# Reshaping a minibinder against a Methanocella protein

The surface this binder covers lies near the target's C-terminus, where a helix bearing acidic side chains runs into a loop with a methionine. The target is a dinitrogenase iron-molybdenum cofactor biosynthesis domain-containing protein from Methanocella, and the binder is a 69-residue minibinder that faces it with two helices.

Target sequence: MKIGVPIVAPNGMASEVNDHFGMSEYFAILDVEGDSVKGLEVIRDSPSLKEHKTPAQLLAEHGVEVVLAGGIGPHMIEELLDRGIKIFRGAAGTVEQAFEDYKAGMLSRAKSI

Starting binder: HIRRFPLSPSMTQAELARAFAAIGRRIPASHMAALRRAYRAFRRERRRRPGEPLTLLYDPETGEFRVRP

Every structure and outcome here comes from computation, and none has been measured in an experiment. All changes are made in the binder, and each variant is compared with the parent sequence, meaning the best design so far.

## G24L

Is G24L a gain or a loss for binding? A predicted loss. G24, in binder helix 1, has no steady target contact, and leucine only grazes the target's G105 and M106. In this parent sequence, the added bulk may earn too little contact to be worth accommodating.

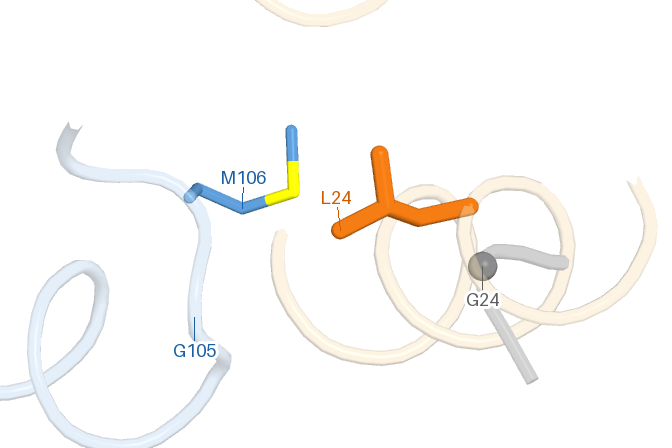
G24L, with the old residue in gray, the new one in orange and target G105 and M106 in blue. Dashes in these pictures mark polar contacts in a single prediction; a bond that most other predictions lack is treated as absent in the text.

## R18D+Y39E

Should we prioritize R18D+Y39E when choosing binders to make? No, predicted binding falls sharply. R18 in helix 1 only brushes target E100 and A104, but Y39 in helix 2 hydrogen-bonds to target D101 and rests against it and M106. The variant cannot be placed reliably on the target. New carboxylates near an acidic surface and the loss of the tyrosine ring are both plausible causes.

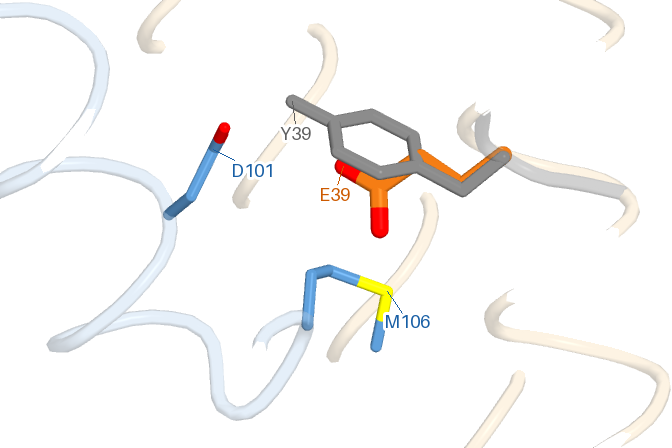
Y39E laid onto the parent's pose, beside target D101 and M106.

## A14Q+A17I

Is A14Q+A17I predicted to improve on the parent sequence? No, it is a long step backward. In helix 1, A14 sits against target E100, while A17 lightly touches target E100, D101, A104 and M106. No dependable pose emerges after the changes, which suggests that one or both positions lack room for a larger side chain.

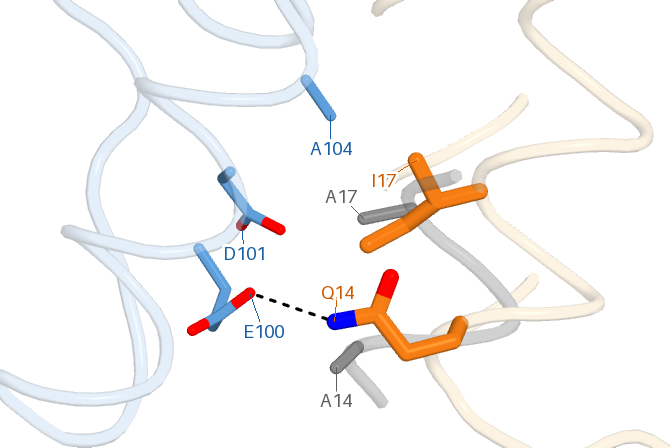
A14Q+A17I near target E100, D101 and A104.

## A41E

Is A41E favourable or unfavourable for binding? Neither, as it looks neutral in the prediction. Neither alanine nor glutamate at this helix 2 position keeps contact with the target, which probably explains why the charge is tolerated. The parent sequence keeps A41.

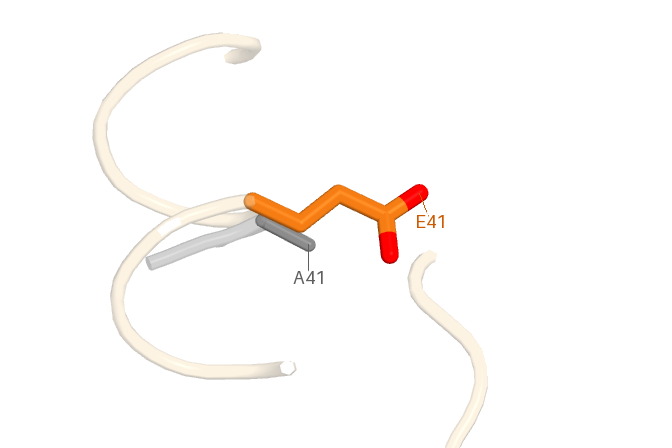
A41E, with no target residue close enough to draw.

## F20A+R43Q

Can F20A+R43Q be regarded as beneficial for engaging the target? No, it is computed to be detrimental. F20 in helix 1 lies against target M106, and R43 in helix 2 forms a salt bridge with target D101. The variant's placement is uncertain. It gives up a hydrophobic ring and a complementary charge together, so either could account for the decline.

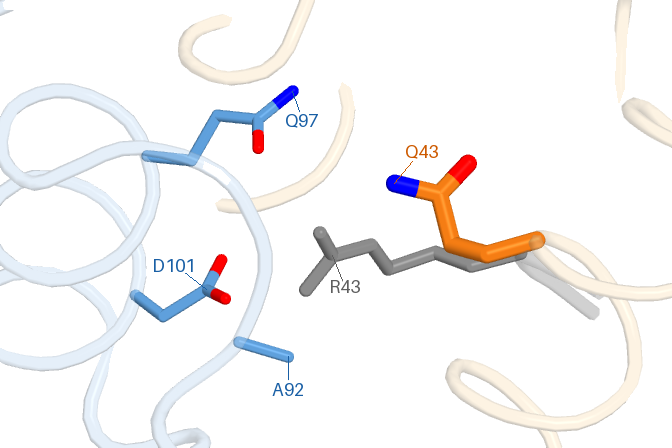
R43Q laid onto the parent's pose, with target A92, Q97 and D101.

## R40Q

If R40Q were made, would it lose grip on the target? No, its grip is expected to stay about the same. In helix 2, arginine's glancing contact with target S108 gives way to a hydrogen bond from glutamine to the backbone of target G90. A new hydrogen bond need not bring a net gain, and R40 stays.

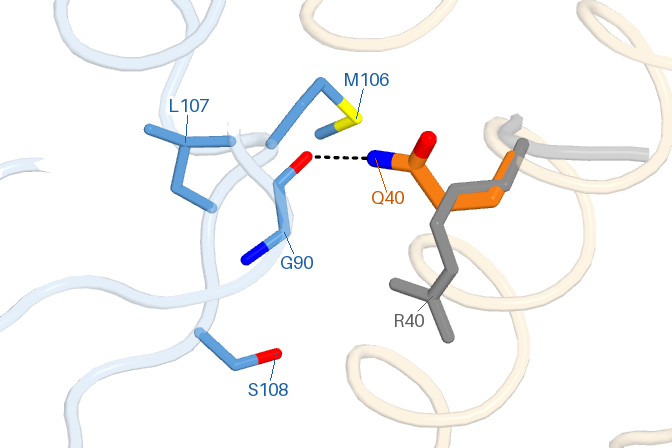
R40Q with target G90, M106, L107 and S108.

## A21G+R25Q

Would you call A21G+R25Q a gain or a loss? A large predicted gain, and it becomes the parent sequence. In helix 1, A21 presses on target A104, whereas glycine only skims A104 and M106. Position 25 has no steady contact before or after. Elsewhere, binder L35 now settles against target M106. Removing a methyl group may let the helices seat better, although neither change is tested alone.

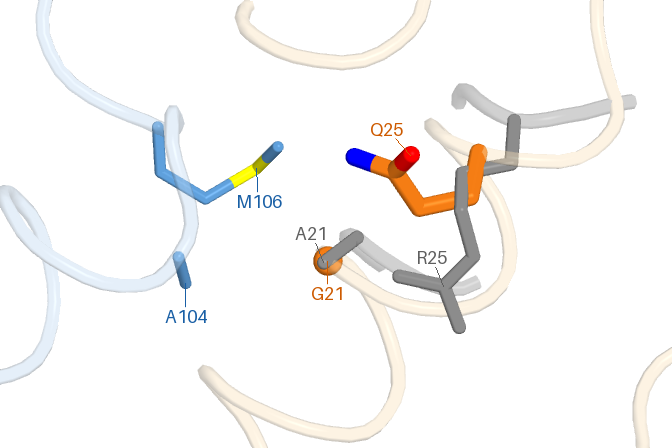
A21G+R25Q with target A104 and M106.

## A17G+F20K

Does A17G+F20K deserve priority among binders to make? No, modelled binding drops steeply. In the parent's helix 1, A17 lightly meets target Q97, E100, D101 and A104, and F20 covers target M106. The variant finds no convincing pose. A charged lysine is likely a poor partner for methionine, and glycine may also weaken the helix.

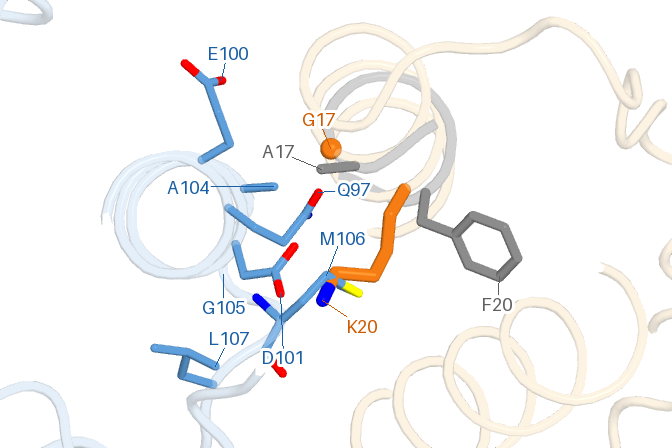
A17G+F20K laid onto the parent's pose, with target residues including E100, D101, A104 and M106.

## G24L+A33E

Is G24L+A33E predicted to be an improvement on the parent sequence? Yes, and both changes are carried forward. Neither position had a steady target contact. Now L24 in helix 1 nestles against target G105 and M106, and E33 in helix 2 hydrogen-bonds to target S108, while binder L35 loses its contact with M106.

G24L alone was a loss in the starting design. The intervening A21G+R25Q may let leucine fit better, or E33 may supply the gain. A change that fails in one setting can belong to an improvement in another.

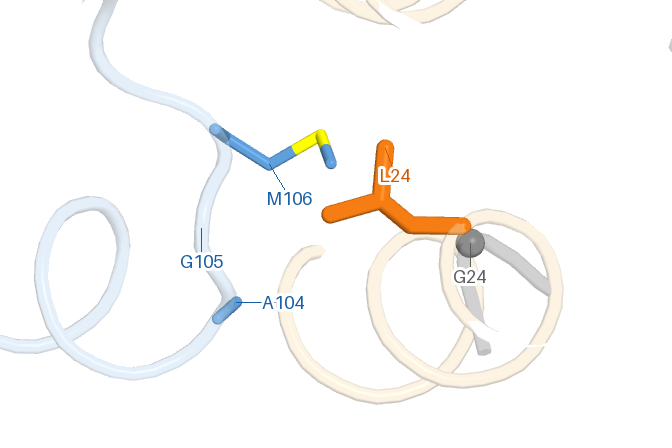
G24L beside target A104, G105 and M106.

## L24F+R40Y

Does L24F+R40Y come out favourable or unfavourable for binding? Strongly unfavourable, by prediction. In the parent, L24 fits against target G105 and M106, and R40 just reaches target M106 and S108. With aromatic rings at both positions, no reliable complex is obtained. Crowding against the target loop is a reasonable guess, but either ring could be responsible.

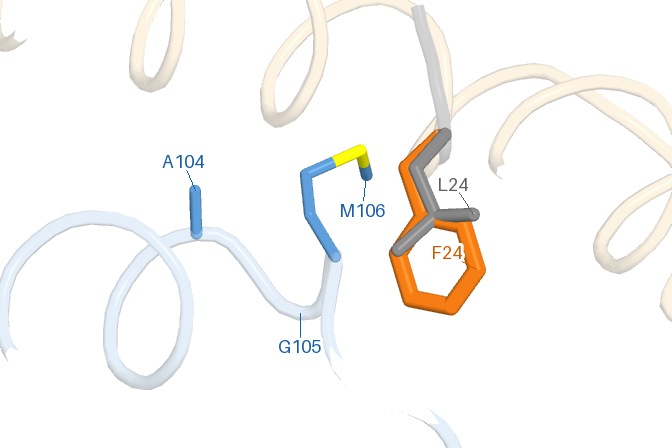
L24F beside target A104, G105 and M106.

## F20H

Can we count F20H as beneficial for engagement? No, it is predicted to be detrimental. Histidine leans on target M106 from helix 1 just as phenylalanine does, so the contact survives. The smaller, more polar ring is presumably a poorer match for methionine's nonpolar side chain.

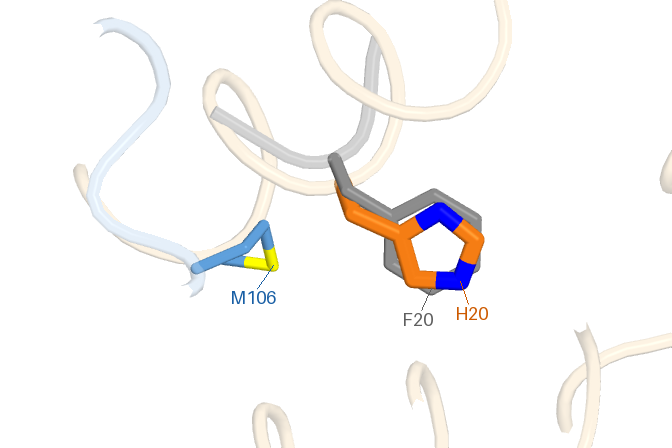
F20H next to target M106.

## Q13H

Would a binder carrying Q13H lose grip on the target? No, its grip is expected to tighten, and H13 joins the parent sequence. Glutamine at this helix 1 position rests against target Q97. Histidine keeps that contact and adds hydrogen bonds to the Q97 backbone and to target D101. Its rigid ring may hold its nitrogens well placed for these acceptors.

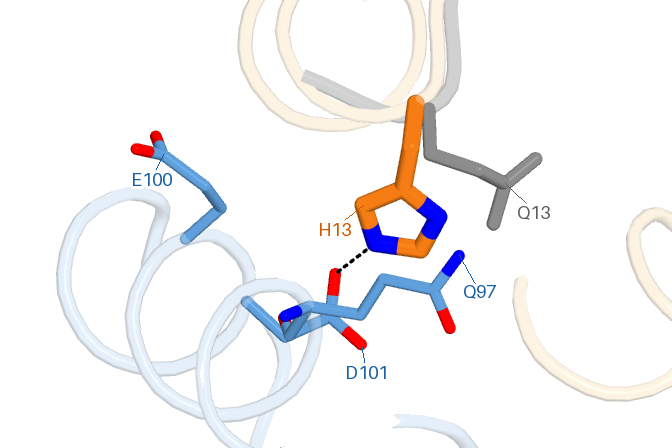
Q13H with target Q97, E100 and D101.

## F20E+E33K

Does F20E+E33K amount to a gain or a loss for binding? A heavy predicted loss. The parent has F20 against target M106 and E33 hydrogen-bonded to target S108, while the variant has no trustworthy pose. A carboxylate beside methionine is probably costly, in line with the other replacements of F20, though reversing the charge at position 33 may contribute.

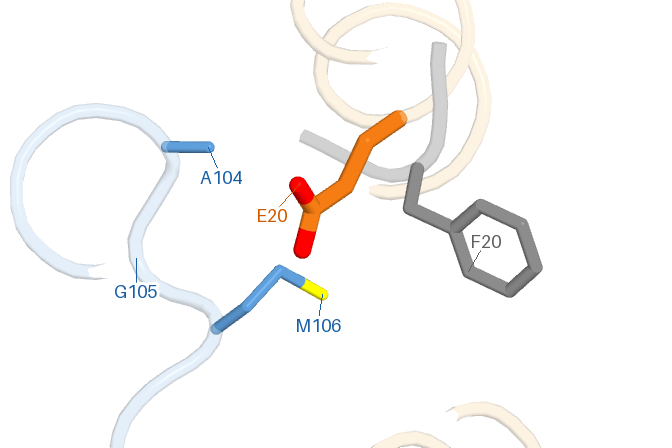
F20E laid onto the parent's pose, with target A104, G105 and M106.

## H13N+E33A

Should H13N+E33A move up the queue of binders to make? No, computed binding falls. Asparagine hydrogen-bonds to target Q97 but lacks histidine's packing there and its bond to target D101. Alanine gives up the bond to target S108. Binder R43 gains contact with Q97, apparently too little to make up for losses on both helices.

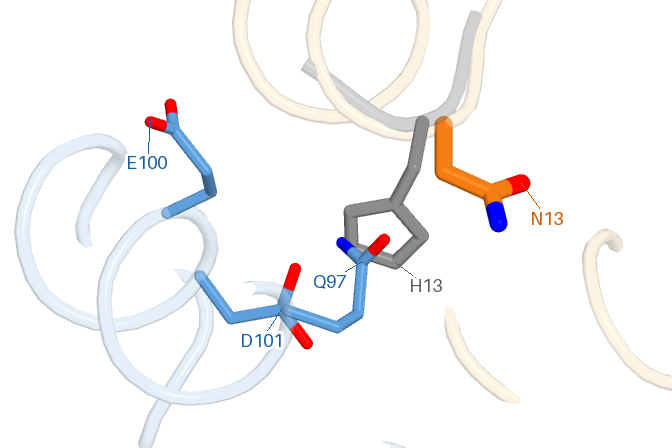
H13N with target Q97, E100 and D101.

## L24Q

Do the predictions place L24Q ahead of the parent sequence? No, far behind it. Glutamine in helix 1 still lies against target M106 but loses leucine's contact with target G105. Because this change comes alone, it shows that leucine matters in the current design, probably because its branched, nonpolar shape suits the loop better than an amide does.

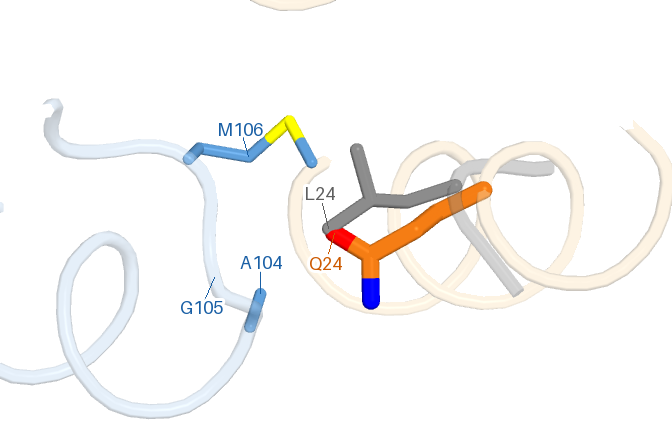
L24Q beside target A104, G105 and M106.

## F20M

Is F20M favourable for binding, or unfavourable? It is modelled as unfavourable. Methionine keeps the contact with target M106, but the surroundings shift: binder H13 meets target E100, binder A14 leaves it, and binder L35 returns to M106. Hydrophobicity alone seems insufficient at this helix 1 position, where phenylalanine's broad, rigid ring may help set the fit.

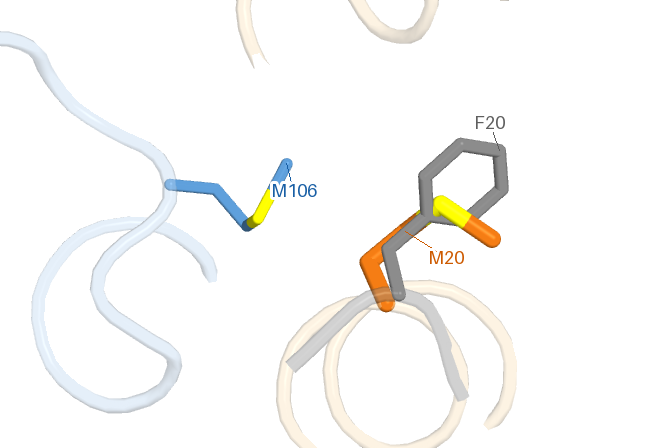
F20M next to target M106.

## The resulting design

The best design overall carries Q13H+A21G+G24L+R25Q+A33E. It is predicted to bind far better than the starting design, and its interface is modelled with confidence.

Final binder: HIRRFPLSPSMTHAELARAFGAILQRIPASHMEALRRAYRAFRRERRRRPGEPLTLLYDPETGEFRVRP

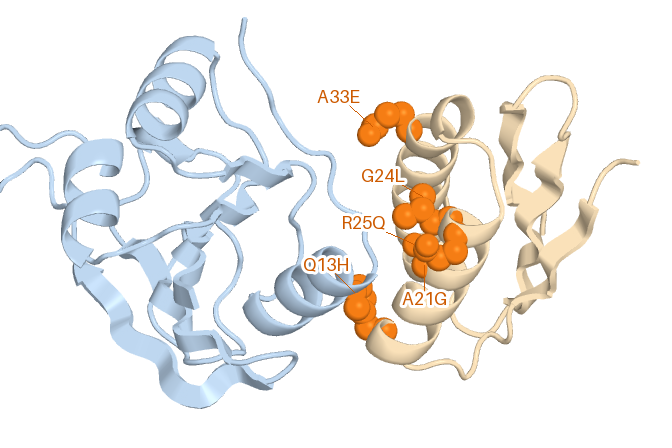
The whole final complex, with the target in pale blue, the binder in pale orange and side chains that differ from the start as orange spheres.

## What this target wants from a binder

The predictions favour a close, largely nonpolar cover over target M106, supplied by binder F20 and L24 together with R36 and Y39. Phenylalanine at position 20 outperforms both histidine and methionine. Leucine at 24 far outperforms glutamine, although it is part of a gain only alongside G21, Q25 and E33.

Around that core, they favour matched polar partners. Target D101 takes hydrogen bonds from binder H13 and Y39 and a salt bridge from R43, and H13 also bonds to the backbone of target Q97. Along the target loop, binder R36 bonds to the G105 backbone and binder E33 to S108. R36 is never varied, so its role rests on the modelled structure alone.

Small residues appear to suit binder positions 14, 17 and 21, close to the target helix. The predictions argue against charge at 20, added acids at 18 and 39, and aromatic rings at 24 and 40. These last preferences all come from paired changes, so each position's share remains uncertain.